Side-chain replacements in a minibinder against a nucleotidyl transferase domain

The site on this target, a polymerase nucleotidyl transferase domain-containing protein from Alphaproteobacteria, poses a mixed chemical problem. One helix presents leucines and very small residues beside charged side chains, while nearby loops offer rings and exposed backbone. A binder has to fit this uneven surface and compensate the polar groups from which it displaces water. All structures and binding outcomes here are computed, not measured.

Target sequence: MTREQAIAEIAVSAAALRARGVEAAYLFGSTARGEARPDSDLDVFIDVAPDAKFSLLDLAGVHRVLNEAIGRKVDVTTRESLHPKLRSEIERDAVRVF

Starting design, a 91-residue minibinder: MNKKEYVVKIIRELLNMLDGEAEDTEAGRRMAERARKIIAVVGGDEEFLDEAFDEERKILVKEHPDDPHLEKDVDIIAEMIKKKVRALRAQ

Predicted starting complex, target first:
Amino acid sequence: MTREQAIAEIAVSAAALRARGVEAAYLFGSTARGEARPDSDLDVFIDVAPDAKFSLLDLAGVHRVLNEAIGRKVDVTTRESLHPKLRSEIERDAVRVF
Amino acid sequence: MNKKEYVVKIIRELLNMLDGEAEDTEAGRRMAERARKIIAVVGGDEEFLDEAFDEERKILVKEHPDDPHLEKDVDIIAEMIKKKVRALRAQ
């Protein structure tokens, strides 16, 4: 899947993700860098509204919505959960979807 | 409280926590603490852990009868937690 295809596919779910407290979603990893193979997983990190009570159940719901909408594995994490040593590199390569 | 009931309680606590991968964050430390409690009781017995997840899933379905996605969402979390348990046990 190309970077542009991935952005478009994730954006289809923007309303559903916002309804769960997601303020922003970012594509990162090999797909964002244009280095993905056709069968590569998608990497997404999200920003959550500061006053949202966002739990692991909510994160699982985001995983489910994206995996079902796109029909391939989408790994979702929050910005705060990005590994500190990798965060700068990830944020540098990330593409904001919404 | 028996062994399974204790593990189910810890699973319930994990389900309500914020996600955290890195132990140098508060969320990551809280998740790792809970995962270590599971390891202390369960060790590597993933069959027992699966049974405890099955029990928690049933409880949650009864508590939220209007959520048609709850079972699938719990299964997603169960895989996340099992991965964390395996990683901590390998240390």
């Amino acid at each position: 899947m190309t970077r542009e295809q991935a952005i478009a596919e994730i954006a289809v779910s923007a309303a559903a993700l916002r309804a769960r407290g997601v303020e922003a979603a970012y594509l990162f990893g090999s797909t964002a860098r244009g280095e993905a193979r056709p069968d590569s997983d998608l990497d997404v990190f999200i920003d959550v509204a500061p006053d949202a009570k966002f739990s692991l159940l909510d994160l699982a719901g985001v995983h489910r919505v994206l995996n079902e909408a796109i029909g391939r594995k989408v790994d979702v994490t929050t910005r705060e959960s990005l590994h500190p040593k990798l965060r700068s590199e990830i944020e540098r390569d990330a593409v904001r979807v919404f | 409280m028996n062994k399974k009931e204790y593990v189910v309680k810890i699973i319930r606590e994990l389900l309500n926590m914020l996600d955290g991968e890195a132990e140098d964050t508060e969320a990551g430390r809280r998740m790792a603490e809970r995962a270590r409690k599971i390891i202390a009781v369960v060790g590597g017995d993933e069959e027992f852990l699966d049974e405890a997840f099955d029990e928690e899933r049933k409880i949650l379905v009864k508590e939220h009868p209007d959520d048609p996605h709850l079972e699938k969402d719990v299964d997603i979390i169960a895989e996340m937690i099992k991965k964390k348990v395996r990683a901590l046990r390998a240390q």

The binder meets the target through its fourth helix and through the end of its first helix and the loop that follows. Every replacement is in the binder, and each variant is built on the running best, initially the starting design.

The first variant combines Ala22 to Met with Asp73 to Phe. Ala22, in the loop, grazes target Pro84, while Asp73, on the fourth helix, lies against target Ala60 and forms a salt bridge with target Arg64. For this binder, the pair is predicted to hinder binding severely, and it is dropped. The variant cannot be placed reliably on the target, so its contacts are unknown, but losing the charge pair is a plausible cause.

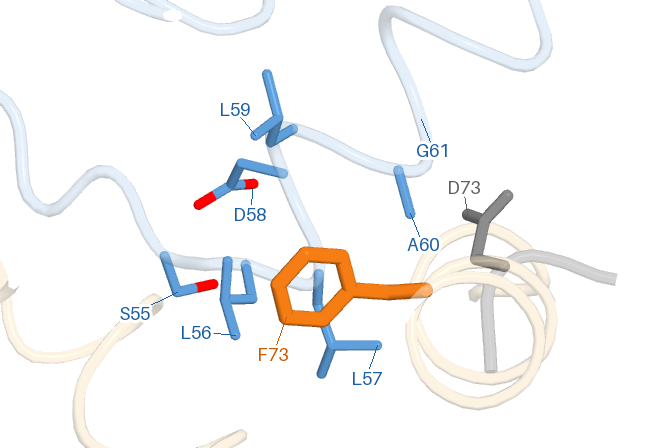
Asp73 to Phe, laid onto the earlier design's pose near target Leu57, Ala60 and Gly61, with the old side chain gray, the new one orange and target residues blue. Dashes in these pictures mark polar contacts in a single prediction; the text goes by what most predictions agree on, which may be fewer bonds.

Ala22 to Met is next made alone, at the edge of target Pro84. Predicted engagement is comparable to the running best, and Ala22 stays. The methionine covers the target loop from Ser81 to Pro84, and binder Met31 and Met80 gain contacts with target leucines, but binder Asp19 loses a backbone hydrogen bond to target Ser81. Since the methionine is tolerated, Phe73 is the likely source of the previous loss.

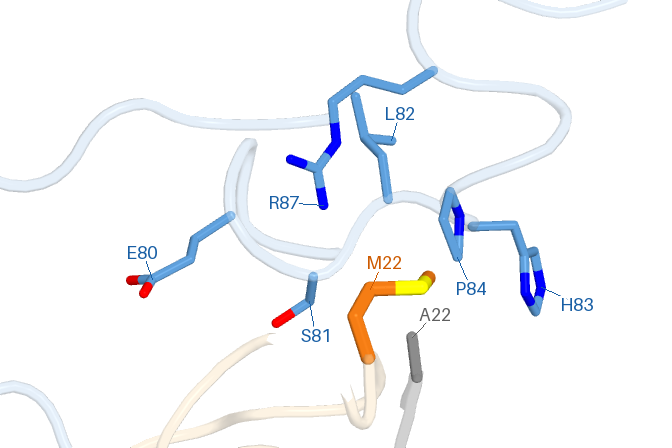
Ala22 to Met beside target Ser81, Leu82, His83 and Pro84.

Glu33 to Lys reverses a charge on the second helix, where the glutamate has no lasting target contact. The modelled grip neither tightens nor loosens appreciably, and the replacement is not kept. The lysine also stays clear of the target, presumably too distant for its charge to matter.

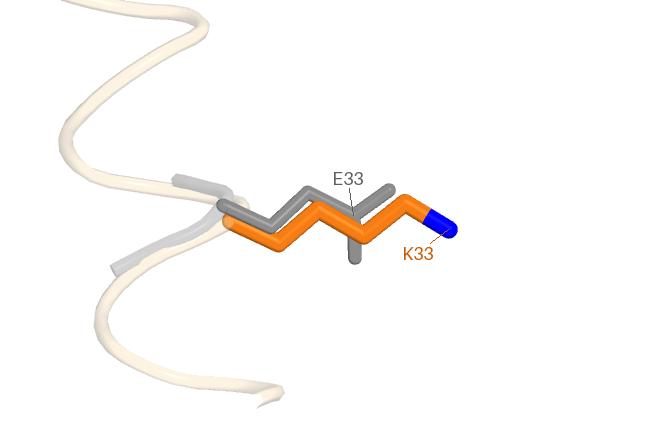
Glu33 to Lys, with no target residue near enough to draw.

Asn16 to His comes together with Asp73 to Lys. Asn16 ends the first helix and brushes target Ser55, and Asp73 pairs with target Arg64. This variant is expected to bind far less avidly than the running best and is set aside. No dependable bound arrangement emerges. Lysine would put a positive charge beside the arginine, which suggests repulsion, although the histidine's share cannot be separated.

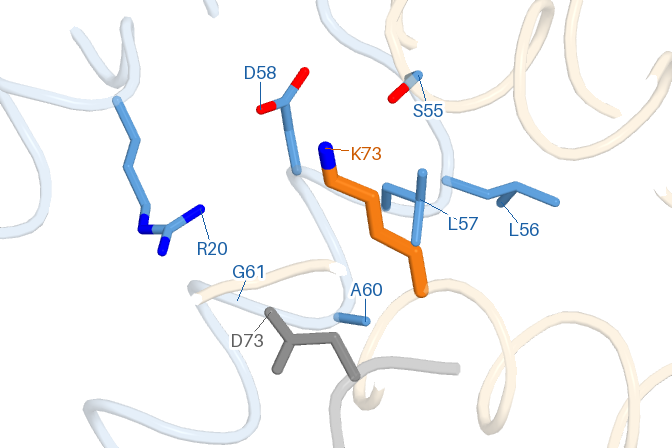
Asp73 to Lys, superimposed on the earlier design's pose near target Arg20, Leu57, Ala60 and Gly61.

Glu63 to Arg alters a third-helix residue that makes no persistent contact with the target. Under this replacement, computed affinity hardly moves, so Glu63 remains. The arginine finds no partner either, as befits a position outside the interface.

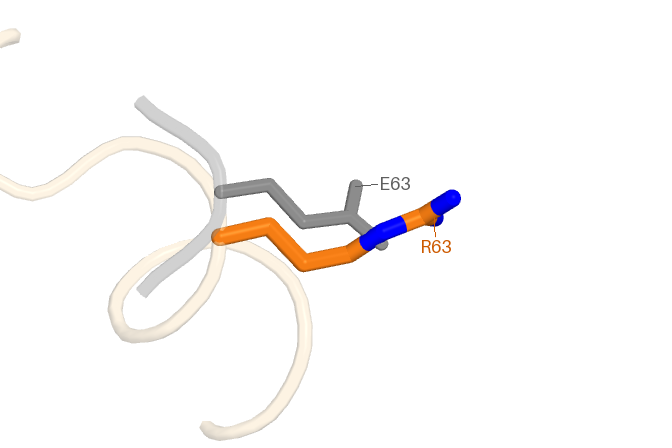
Glu63 to Arg, with no target residue within drawing range.

His69 to Asn and Asp73 to Asn change neighbours on the fourth helix that both hold target Arg64, the histidine by a hydrogen bond and the aspartate by a salt bridge. Together they are predicted to hinder binding and are discarded. The variant's placement is uncertain. Asparagine has roughly the shape of aspartate without its charge, which hints that the charge matters, but losing the histidine may also contribute.

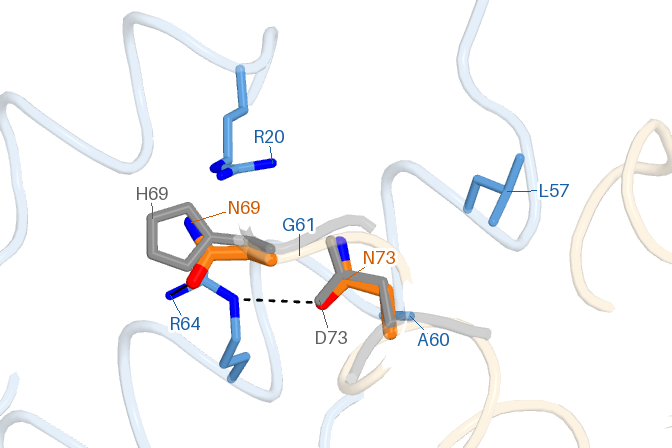
His69 to Asn and Asp73 to Asn near target Arg20, Ala60 and Arg64.

Glu21 to Asp shortens a loop side chain that has no regular partner on the target. Modelled engagement is much like that of the running best, which is unchanged. The aspartate keeps the charge and only skims target Ser81, apparently too lightly to count.

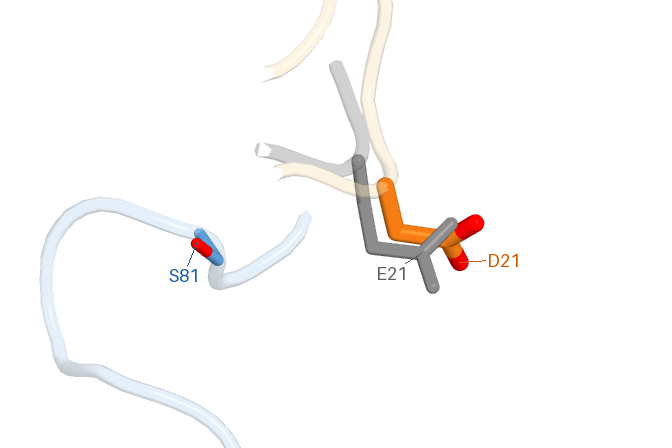
Glu21 to Asp next to target Ser81.

Glu21 to Ser, at that same free loop position, is paired with Asp73 to Trp, at the salt bridge to target Arg64. The predicted grip loosens sharply, and neither replacement is retained. There is no trustworthy bound structure to inspect. A bulky, uncharged ring probably suits position 73 poorly, though the serine is not tested alone.

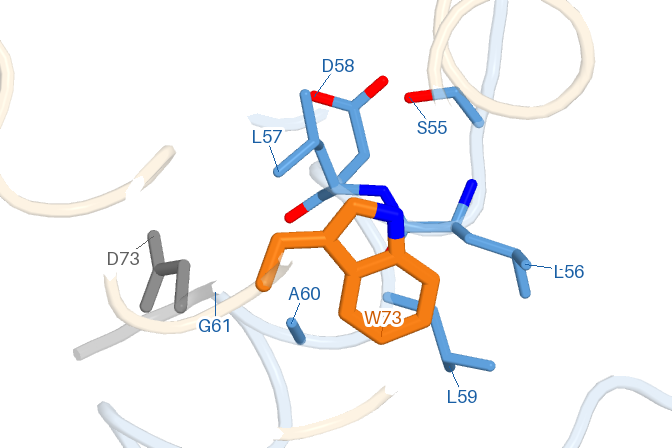
Asp73 to Trp, overlaid on the earlier design's pose near target Leu57, Ala60 and Gly61.

Ile77 to Ala trims a fourth-helix side chain that rests on target Leu56, Leu57 and Ala60. The variant is expected to bind far more avidly, and it becomes the running best. Ala77 touches only target Leu56, but binder Met31 and Met80 now reach that leucine too, and binder Leu15 gains a backbone-to-backbone hydrogen bond with target Leu57. The branched isoleucine may have propped the surfaces apart, so that a smaller residue lets its neighbours settle.

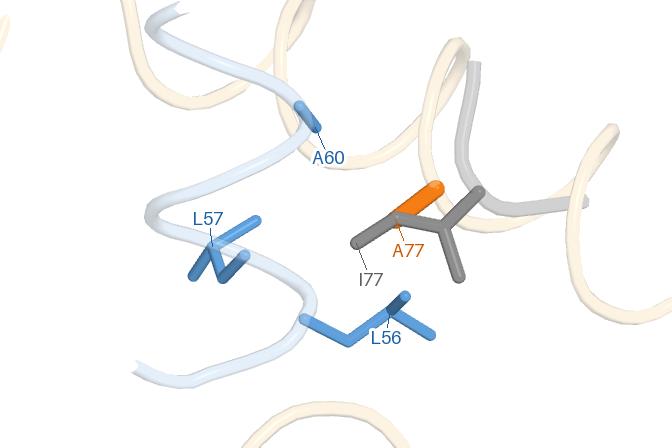
Ile77 to Ala facing target Leu56, Leu57 and Ala60.

With Ala77 carried forward, Asp19 to Val is combined with Asp73 to Arg. Asp19, in the loop, touches target Leu59 and hydrogen bonds to target Ser81, while Asp73 now forms salt bridges with target Arg20 and Arg64. Predicted affinity moves downward, and the pair is dropped. Val19 lies against target Phe54, Ser55 and Leu59, with a backbone hydrogen bond to Phe54. Arg73 contacts target Ala60 and Gly61 without the salt bridges, and binder Leu15 loses a hydrogen bond to target Ser55. A positive charge near the target's arginines may outweigh anything the valine adds.

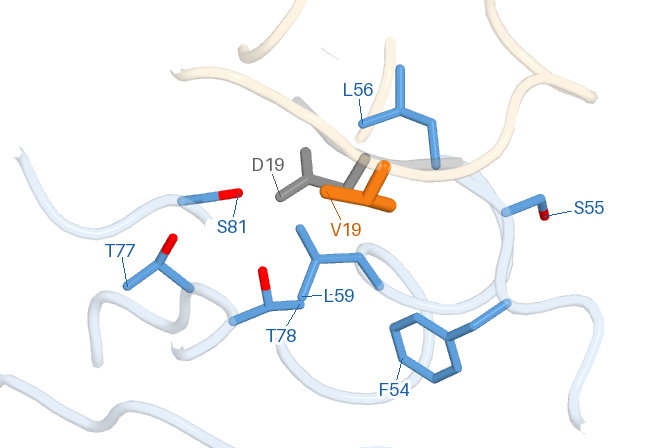
Asp19 to Val among target Phe54, Ser55, Leu59 and Ser81.

Met17 to Gly and Leu18 to Pro alter the start of the loop, where Met17 bonds backbone to backbone with target Leu56 and Leu18 leans on target Phe54. The pair is computed to be roughly binding-neutral and is not adopted. Gly17 preserves the hydrogen bond, Pro18 only grazes the phenylalanine, and binder Met31 leaves target Leu56. The backbone seems to matter more here than either side chain.

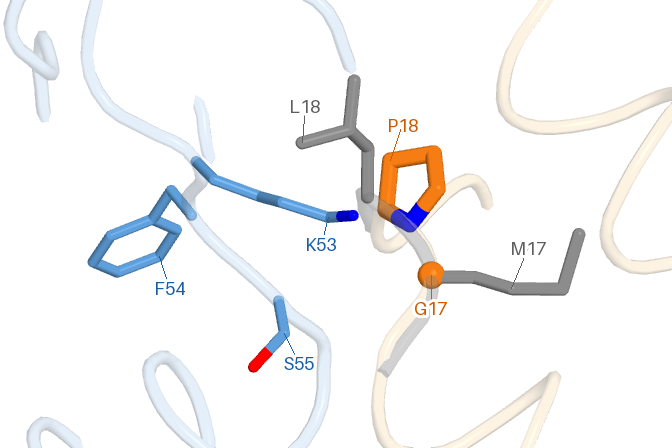
Met17 to Gly and Leu18 to Pro beside target Lys53, Phe54 and Ser55.

Asp19 to Tyr puts a ring where the aspartate meets target Leu59 and Ser81. Predicted engagement is on a par with the running best, so Asp19 stays. Tyr19 contacts target Leu56, Leu59 and Thr78, and its backbone bonds to that of target Phe54. These gains may simply balance the lost hydrogen bond to the serine.

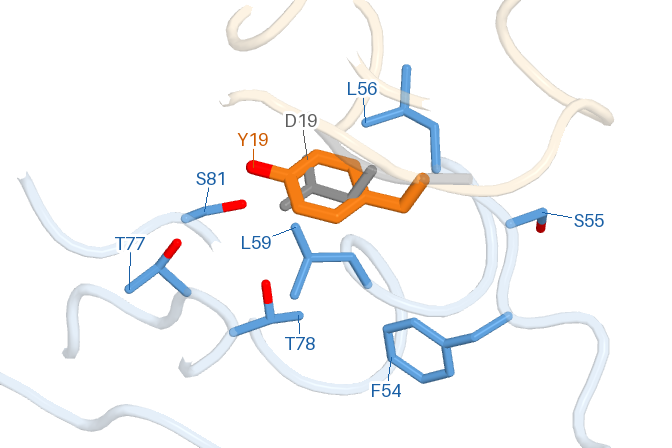
Asp19 to Tyr among target Phe54, Leu56, Leu59 and Thr78.

Met17 to Arg adds a charge at the residue whose backbone pairs with target Leu56. The modelled grip is essentially unchanged, and Met17 remains. The backbone bond persists, which probably explains the tolerance. Nearby packing shifts both ways: binder Leu15 and Val74 meet target Leu57, for example, while binder Met31 loses target Leu56.

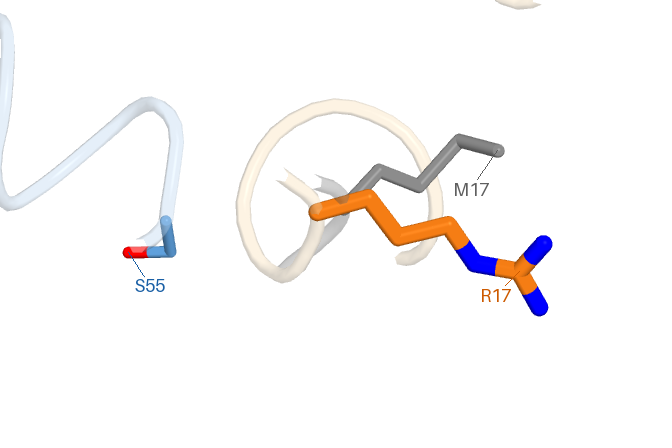
Met17 to Arg near target Ser55.

Asp19 to Pro and Ala22 to Tyr are made together, replacing the aspartate at target Leu59 and Ser81 and the alanine that just reaches target Pro84. The variant is expected to bind more avidly and becomes the running best. Pro19 nestles against target Phe54, Ser55, Leu56 and Leu59, and Tyr22 spans target Ser81 to Pro84. Binder Glu21 gains a backbone hydrogen bond to target Ser81, and binder Asp24 a salt bridge with target Arg87. Proline may stiffen the loop while tyrosine broadens its footprint, but neither can be credited alone.

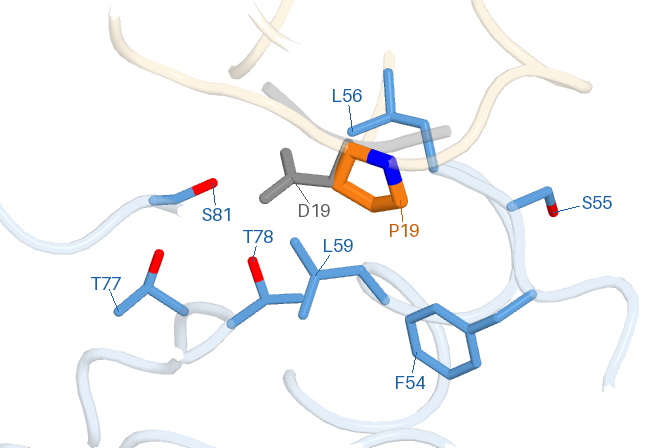
Asp19 to Pro among target Phe54, Ser55, Leu56 and Leu59.

On this background, Glu21 to Gly removes a side chain that now rests on target Ser81. Computed affinity stays about level, and Glu21 is kept. Glycine gives up the packing but still makes the backbone hydrogen bond to the serine, so the side chain appears dispensable.

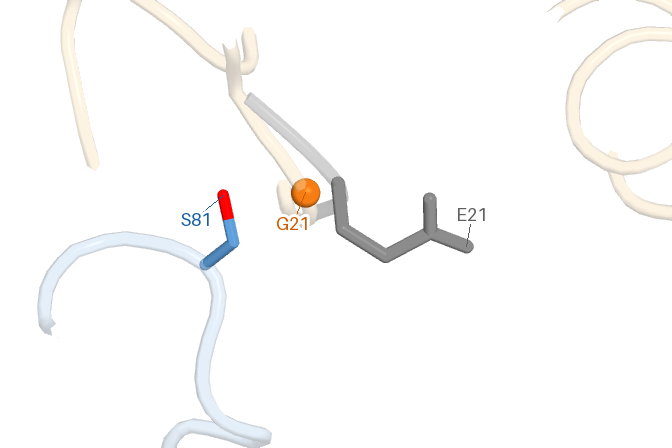
Glu21 to Gly next to target Ser81.

Leu18 to Pro and Tyr22 to Gln change the residues covering target Phe54 and target Ser81 to Pro84, respectively. The combination is predicted to be about neutral for binding and is not carried forward. Pro18 makes only glancing contact, while Gln22 covers the same stretch as tyrosine and hydrogen bonds to the backbone of target Ser81. That may offset binder Leu15 losing its backbone bond to target Leu56 and binder Asp24 leaving target Pro84.

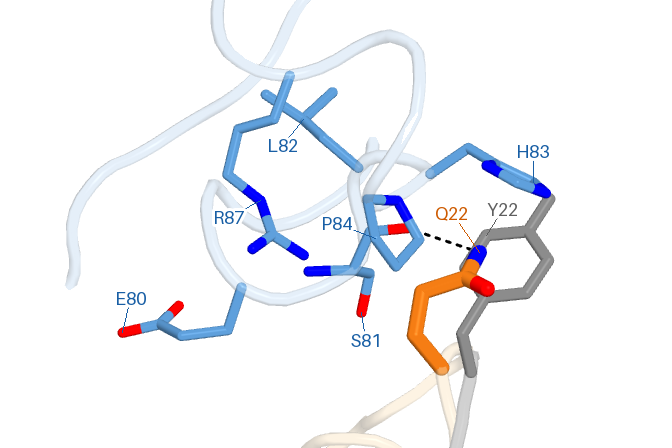
Tyr22 to Gln beside target Ser81, Leu82, His83 and Pro84.

Tyr22 to Ser, over that same target loop, is combined with Asp73 to Phe, at the salt bridges to target Arg20 and Arg64. Predicted engagement is greatly reduced relative to the running best, and both are discarded. Ser22 reaches only target Pro84, and Phe73 lies against the arginines without balancing their charge. Binder Lys72 loses its salt bridge with target Glu68 and sits near the like-charged target Arg64, while binder Asp24 parts from target Arg87. Both replacements may contribute to the loss.

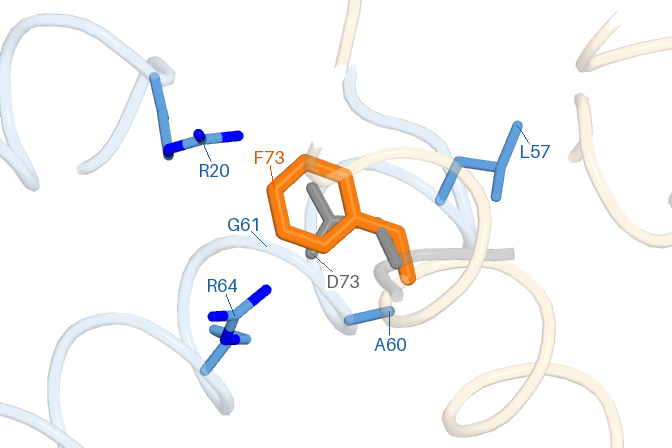
Asp73 to Phe near target Arg20, Ala60, Gly61 and Arg64.

The best design overall carries Asp19 to Pro, Ala22 to Tyr and Ile77 to Ala. It is predicted to bind far better than the starting design, and its interface is modelled with confidence.

Final sequence: MNKKEYVVKIIRELLNMLPGEYEDTEAGRRMAERARKIIAVVGGDEEFLDEAFDEERKILVKEHPDDPHLEKDVDIAAEMIKKKVRALRAQ

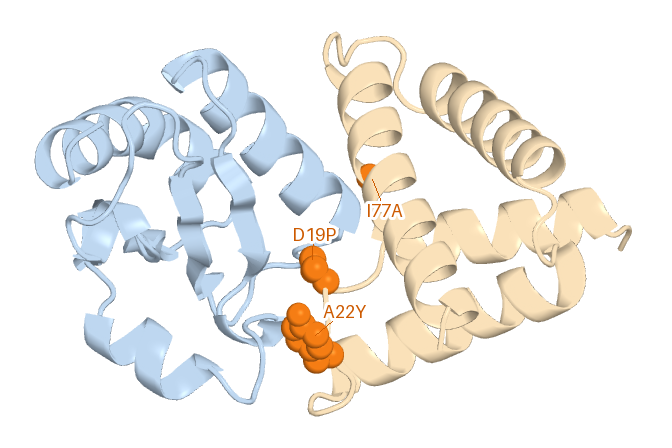
The whole final complex, with the target pale blue, the binder pale orange and the side chains that differ from the start as orange spheres.

On the binder's fourth helix, the predictions favor a small residue at position 77, with Met80, Ile81 and the second helix's Met31 gathered around target Leu56. They also favor aspartate at 73, facing target Arg20 and Arg64, supported by binder His69 on target Arg64 and binder Lys72 on target Glu68. Aromatic, positive and neutral amide side chains at 73 are best avoided: every variant with one ranks lower, although each also carries another replacement.

In the binder's loop, the predictions favor proline at 19 together with a residue at 22 long enough to cover target Ser81 to Pro84, such as tyrosine or perhaps glutamine. Binder positions 15, 17 and 21 supply backbone hydrogen bonds, and the side chains at 17, 18 and 21 tolerate the changes tried. Charge reversals away from the interface, at binder positions 33 and 63, bring no predicted benefit.